Nanobody edits against an actinomycete transcriptional regulator

The starting design was a nanobody (VHH) that sat against the helices and neighbouring loops of a transcriptional regulatory family protein from Actinomycetes, mainly through CDR2 and CDR3. All structures and binding effects described here were computed, not measured.

Target: MIRDGREVHLTPTEWSMLAVLVRNRGKLVGQKELLHEVWGPAYSSETHYLRVYLAQLRRKLEIDPAHPKHLLTEAGMGYRFQE

Starting nanobody: QVQLQESGGGLVQAGGSLTLSCAVSGLPLSTYIMGWFRQAPGKEREFVAAILWILGLTYYTDSVKGRFTISRDNAKNTVFLQMNSLKPEDTAVYYCAAALFRPGFYPPREEEYDYWGQGTQVTVSS

Folding the sequences together gives this model.
């Protein structure tokens, strides 16, 4: 668990990415799907956005961002939120 | 049937403390943000605090930071608002509300909360 009573400031983009992953908790969200859901349908190849924002979410939300327990990468496939 | 039921309101002296509870039924809370709003006489309803259920992530309006604490009990599907160092300015009807966690604003704007309780009165005397 990441913040026992600490205030954490998420940007609108970070918030939106988290919302999509939590809505699909336990399931893989593909890179294109996540880009479309967070940035809109014009975004399909900007996969570096996903890496940057996932790293920021891990830094803000994970106890150990280097060994995440909730914000997981499925290499080459996409991302998953695990409860 | 979704129900949000607030309790714990009442009359308290300035400087005192009060704990509000909101029992929630009919919602899969892990996908929701729970919030507290308040409305003082003659004023617009205003945001007080919110909690993202699944992660326990909290947010507070500036006027209550350090005095109020929002929390939840997963086993009881209940949200709490612990109010300390109460001031007459905190006098209001306090509402519990629920918004689906979705892309957008953080915390959700008032119009994004789909379910509301009936409110509980808090009166802080000088």
């Amino acid at each position: 668990m990441i913040r026992d009573g600490r205030e954490v400031h998420l940007t609108p983009t970070e918030w939106s990415m988290l919302a999509v992953l939590v809505r699909n908790r336990g399931k893989l969200v593909g890179q294109k799907e996540l880009l479309h859901e967070v940035w809109g349908p014009a975004y399909s190849s900007e996969t570096h956005y996903l890496r940057v924002y996932l790293a920021q979410l891990r830094r803000k939300l994970e106890i150990d961002p280097a060994h995440p327990k909730h914000l997981l990468t499925e290499a080459g496939m996409g991302y998953r939120f695990q409860e | 049937q979704v129900q949000l039921q607030e309790s714990g309101g009442g009359l308290v002296q300035a400087g005192g403390s009060l704990t509000l509870s909101c029992a929630v039924s009919g919602l899969p809370l892990s996908t929701y943000i729970m919030g507290w709003f308040r409305q003082a006489p003659g004023k617009e309803r205003e945001f007080v605090a919110a909690i993202l259920w699944i992660l326990g992530l909290t947010y507070y309006t500036d006027s209550v930071k350090g005095r109020f604490t929002i929390s939840r009990d997963n086993a009881k599907n209940t949200v709490f608002l612990q109010m300390n160092s109460l001031k007459p300015e905190d006098t209001a009807v306090y509402y519990c509300a629920a918004a689906l966690f979705r892309p957008g604003f953080y915390p959700p704007r008032e119009e994004e909360y789909d379910y509301w309780g009936q409110g509980t009165q808090v009166t802080v005397s000088s």

Numbering ran sequentially along each chain, without an antibody scheme. In CDR2, Ile54 and Leu55 shared the target's hydrophobic patch of Leu18, Val22 and Phe81. The binder's Ile33, Phe101 and Tyr106 gathered around target Trp15, while framework Lys65 formed a salt bridge with target Glu7. Each step edited the parent, meaning the best nanobody so far.

1. Ile54Pro with Leu55Gly was expected to hurt. Both CDR2 positions left the patch around target Phe81, and the nanobody adopted a different pose, only grazing target Ile63 and His70 with these residues. Proline and glycine probably offered too little hydrophobic bulk to anchor the loop.

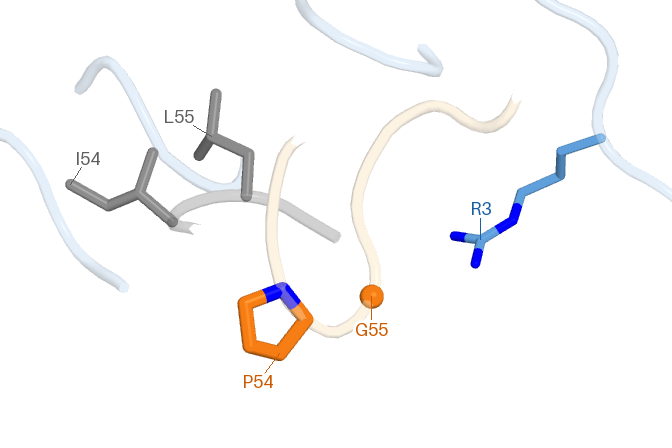
Ile54Pro and Leu55Gly near target Arg3, with the old binder laid onto the new pose, old side chains gray, new ones orange and target residues blue. In every panel, a dashed line is a polar contact in that particular model; the discussion ignores those that don't recur across predictions.

2. Ser30Leu and Gly56Leu were expected to hurt badly. Ser30 in CDR1 had brushed target Val22 and Arg25, and Gly56 in CDR2 had brushed Arg3; afterwards, the nanobody could not be placed reliably. Those faint contacts explained little, though leucine may have crowded either site.

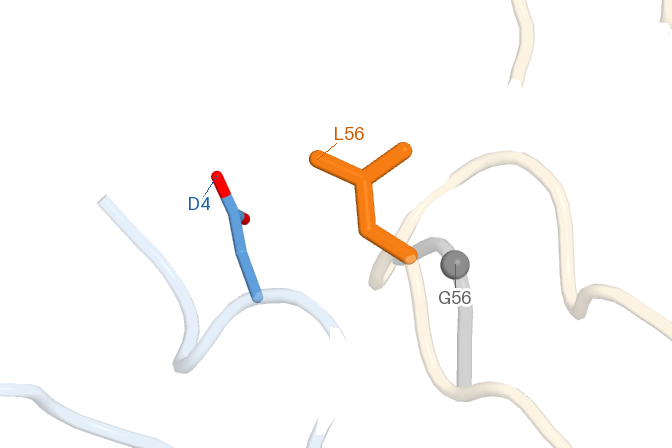
Gly56Leu beside target Asp4.

3. Tyr59Phe with Phe101Met was expected to help, and both edits were carried forward. Met101 kept phenylalanine's packing against target Trp15, Leu18, Ala19 and Val22 and added a backbone hydrogen bond to Arg23. Binder Leu100 also reached that arginine, although Pro103 left target Ala19. Position 59, previously without a steady partner, grazed target Glu7. Flexible methionine may have fitted the helix better, but neither edit was tested alone.

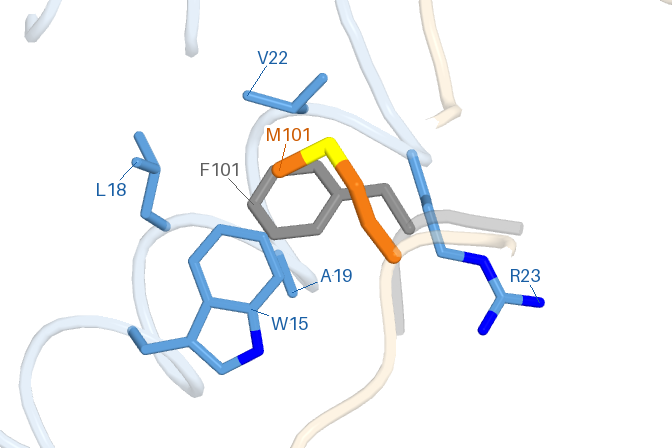
Phe101Met among target Trp15, Leu18, Ala19, Val22 and Arg23.

4. Together, Ser30Tyr and Gly56Ala were expected to hurt greatly. Tyr30 turned a faint contact with target Arg25 into packing, but Ala56 lost the parent's backbone hydrogen bond to target Gly5. Binder Thr58 lost its backbone pairing with target Arg6, and binder Arg72 its salt bridge with target Asp4. Aligning these loops may have required glycine's conformational freedom.

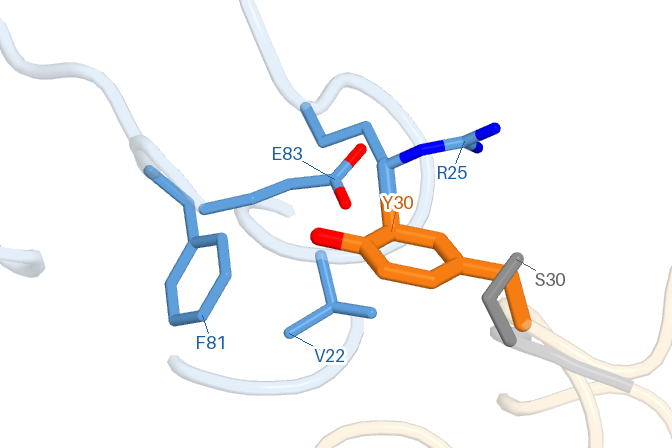
Ser30Tyr with target Val22, Arg25, Phe81 and Glu83.

5. Phe59Leu plus Gly104Leu was expected to do considerable harm. Leu59 rested more fully on target Glu7, but position 104 exchanged its backbone hydrogen bond to target Ser16 for a glancing contact with Trp15. Binder Thr58 also lost a hydrogen bond to target Gly5. A side chain at 104 perhaps held CDR3 off the helix.

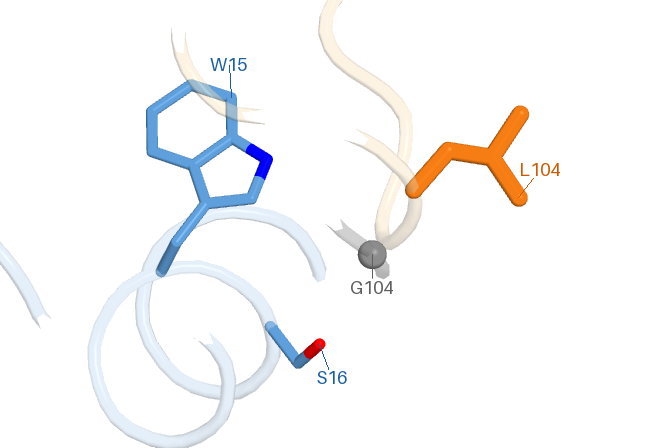
Gly104Leu beside target Trp15 and Ser16.

6. The pair Leu52Phe and Phe59Met was expected to hurt. Position 52 shifted from target Trp15 to Leu18, and position 59 from target Glu7 to Met1. Binder Thr58 lost its bond to target Gly5, and Leu100 left target Arg23, suggesting that the substitutions disturbed the surrounding fit.

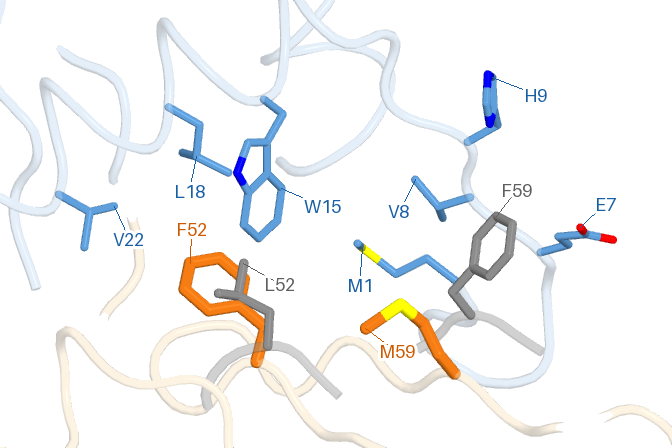
Leu52Phe and Phe59Met with target Met1, Glu7, Trp15 and Leu18.

7. Met101Gln with Pro103Ala was expected to hurt severely. Met101 had covered the target's hydrophobic helix face and Pro103 had rested on target Ser16, but now no dependable pose emerged. A polar amide may have suited that face poorly, while removing proline may have loosened CDR3.

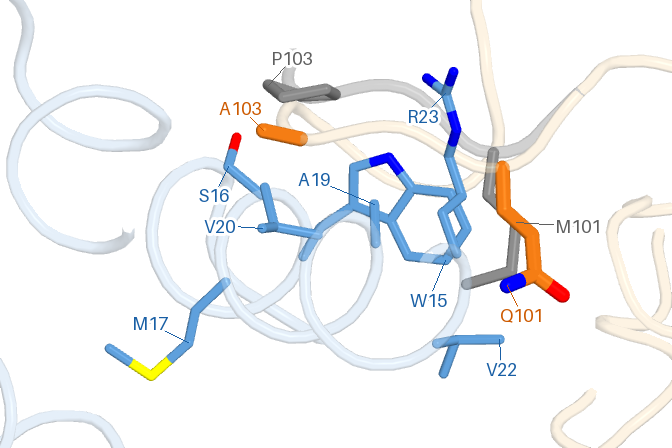
Met101Gln and Pro103Ala laid onto the parent's pose, near target Trp15, Ser16, Ala19 and Val22.

8. Substantial harm was expected from Leu55Arg and Tyr106Glu. Leu55 had nestled against target Ile2, Leu18 and Phe81, and Tyr106 against target Leu10 and Trp15. The variant's placement was uncertain, plausibly because burying charges in these nonpolar sites was costly.

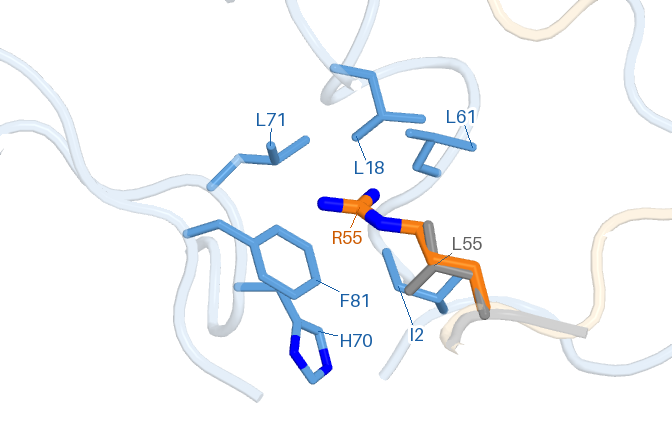
Leu55Arg laid onto the parent's pose, near target Ile2, Leu18, Leu61 and Phe81.

9. Gly56Asn and Arg102Pro were expected to hurt markedly. Their respective backbone hydrogen bonds to target Gly5 and Trp15 gave way to light contacts, and the links from binder Thr58, Arg72 and Pro103 to target Arg6, Asp4 and Ser16 disappeared. Proline's missing amide hydrogen and the loss of glycine's flexibility could both have disrupted the backbone fit.

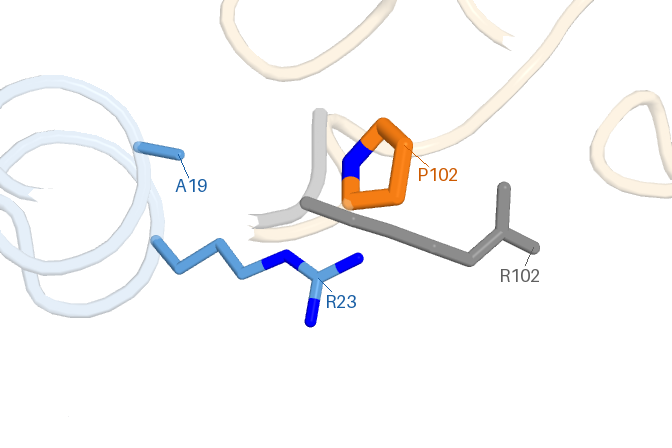
Arg102Pro near target Ala19 and Arg23.

10. Combining Leu55Asn with Pro103Leu was expected to hurt badly. The parent's residues had lain on the target's Phe81 patch and Ser16, whereas this variant had no trustworthy pose. Asparagine was possibly too polar for the first site, and leucine too bulky for the second.

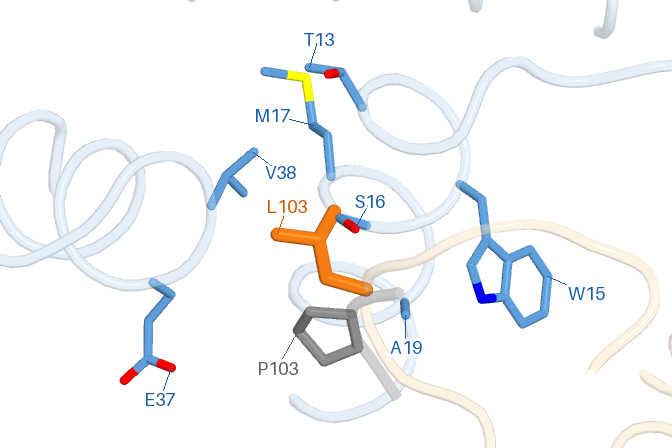
Pro103Leu laid onto the parent's pose, near target Trp15, Ser16 and Glu37.

11. Leu52Asp with the reversion Met101Phe was expected to hurt greatly. Both old side chains had touched target Trp15, and the new complex could not be modelled with confidence. Since the starting design had accommodated Phe101, a carboxylate beside the tryptophan ring was a plausible cause, though it was not isolated.

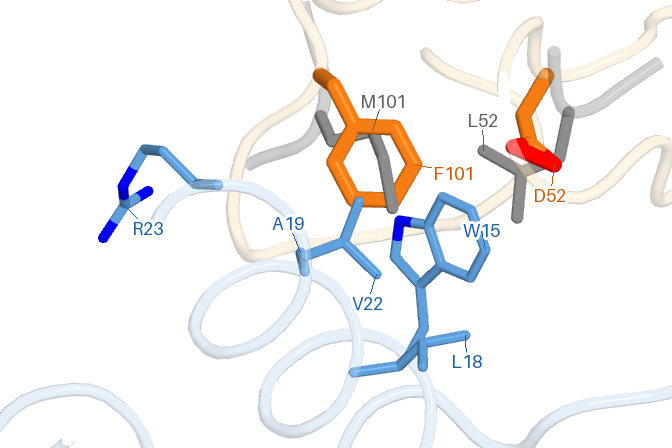
Leu52Asp and Met101Phe with target Trp15, Leu18 and Val22.

12. Met101Glu and Gly104Trp were expected to do serious damage. Where the parent had packed along the target's helix and hydrogen-bonded to its Ser16, no reliable arrangement remained. Charge on a hydrophobic face and a large ring in glycine's place could each have contributed.

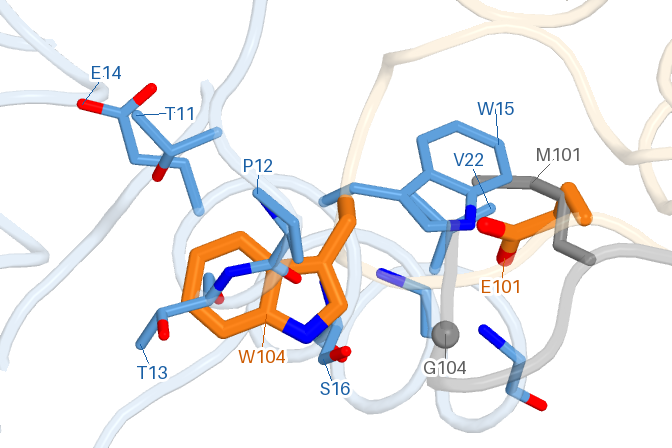
Met101Glu and Gly104Trp laid onto the parent's pose, near target Pro12, Trp15, Ser16 and Val22.

13. Leu55Gln alongside Tyr106Leu was expected to hurt severely. The old residues had covered target Phe81 and Trp15, respectively, and the variant found no convincing pose. Even without new charges, added polarity at 55 and a missing ring at 106 seemed a poor combination.

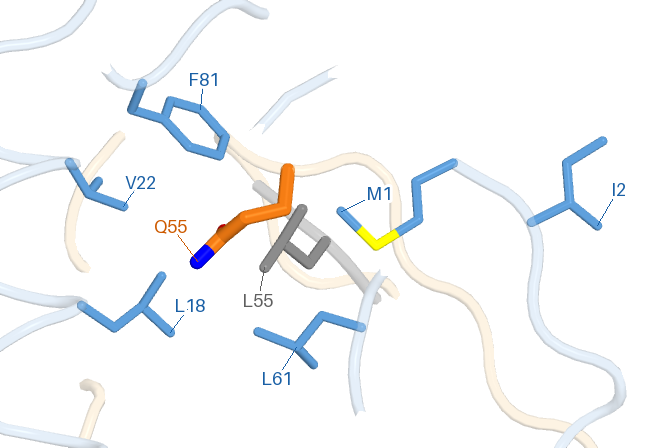
Leu55Gln with target Ile2, Leu18, Leu61 and Phe81.

14. Met101Leu and Tyr106Arg were expected to hurt considerably. Leu101 retained methionine's contacts except target Leu18. Arg106 lost target Leu10 and only skimmed Trp15, although binder Phe59 now reached that tryptophan. The new packing apparently could not replace the old.

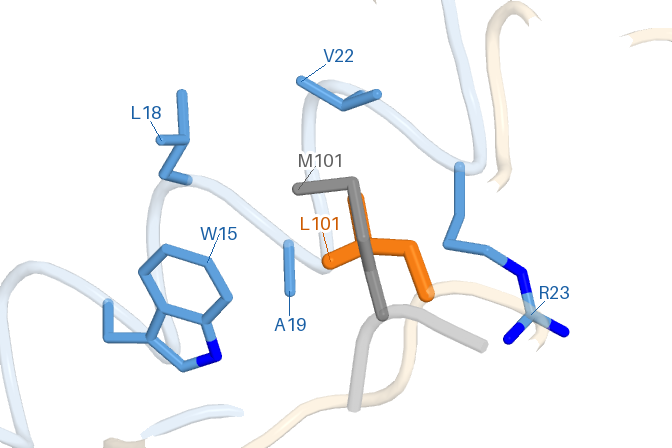
Met101Leu among target Trp15, Leu18, Ala19, Val22 and Arg23.

15. Leu57Ile and Phe59Met were expected to help, and this variant became the parent. Ile57 preserved packing against target Val8 and Leu61, while position 59 went from grazing target Glu7 to resting on His9. Binder Thr58 gave up its hydrogen bond to target Gly5. The pair may have fitted this loop more closely, but Met59 had also appeared in step 6, so methionine there was no guarantee.

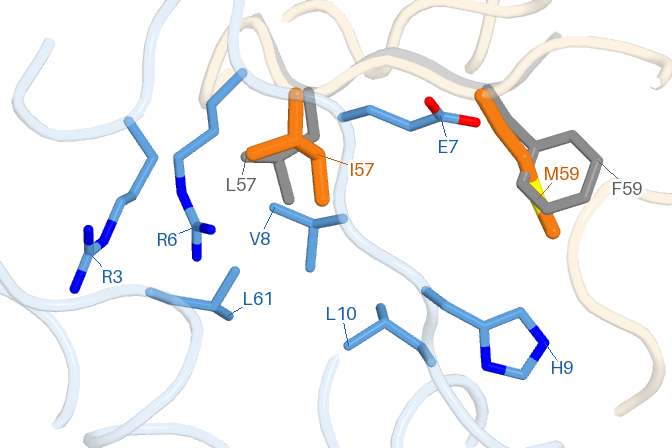
Leu57Ile and Phe59Met with target Glu7, Val8, His9 and Leu61.

16. Gly56Glu with Tyr106Phe was expected to hurt badly. Glu56 kept the backbone bond to target Gly5 but brought negative charge near Asp4. Phe106 still touched target Trp15, yet lost the packing on His9 and Leu10 and the hydrogen bond to Val8's backbone. Contacts elsewhere were both gained and lost. Charge repulsion and the missing hydroxyl were each plausible causes.

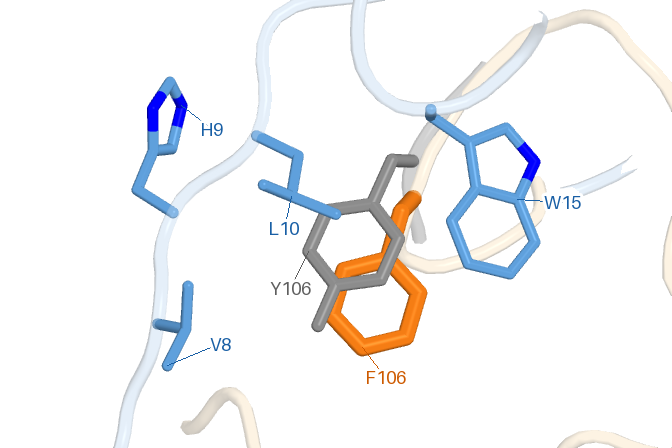
Tyr106Phe beside target Val8, His9, Leu10 and Trp15.

17. Great harm was expected from Thr31Val and Tyr106Val. Position 31 stayed against target Arg23, but Val106 kept none of tyrosine's contacts, and binder Arg102 and Phe105 lost their backbone bonds to target Trp15. Binder Met59 and Pro107 gained packing on that ring, apparently without compensating. Valine was probably too short to reach.

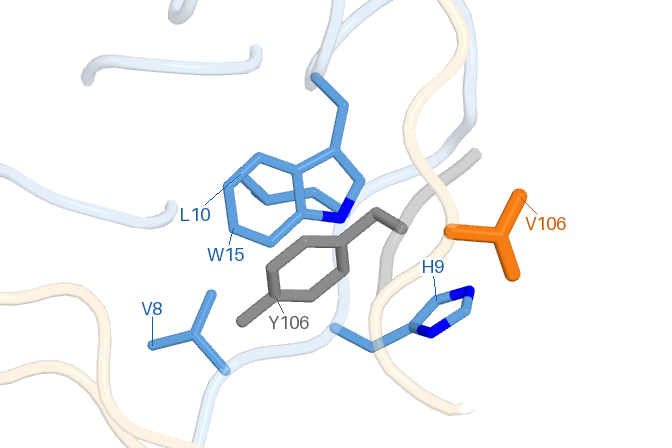
Tyr106Val beside target Val8, His9, Leu10 and Trp15.

The best design came from step 15 and differed from the start by Leu57Ile, Tyr59Met and Phe101Met. Together these edits were expected to help greatly, and the interface was modelled with confidence.

Final nanobody: QVQLQESGGGLVQAGGSLTLSCAVSGLPLSTYIMGWFRQAPGKEREFVAAILWILGITMYTDSVKGRFTISRDNAKNTVFLQMNSLKPEDTAVYYCAAALMRPGFYPPREEEYDYWGQGTQVTVSS

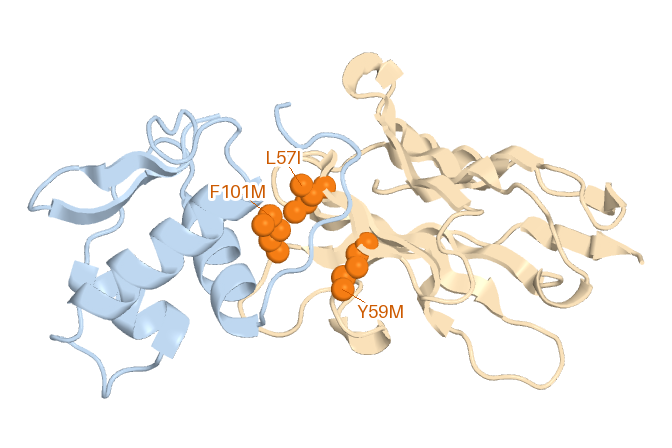
The final complex, with the target pale blue, the binder pale orange and side chains that differ from the start as orange spheres.

Overall, the predictions favored a binder that covered the target's hydrophobic surface while pairing with the backbone of its Gly5 to Val8 loop. On the binder, that meant nonpolar Ile33, Leu52 and Met101 around target Trp15, Ile54 and Leu55 on target Phe81, and Ile57 with Met59 along target Val8 and His9. Tyr106 supplied both an aromatic ring and a hydrogen-bonding hydroxyl. Gly56 and Thr58 made the backbone pairing, flanked by salt bridges from Lys65 and Arg72 to target Glu7 and Asp4, while the binder's Arg102 to Phe105 stretch, including compact Pro103 and Gly104, met target Trp15 and Ser16.

Because edits came in pairs, these individual preferences remained inferences. The predictions disfavored designs with polar or charged side chains at binder positions 52, 55 or 101, any tested replacement of Gly56, Pro103, Gly104 or Tyr106, or proline at 54 or 102.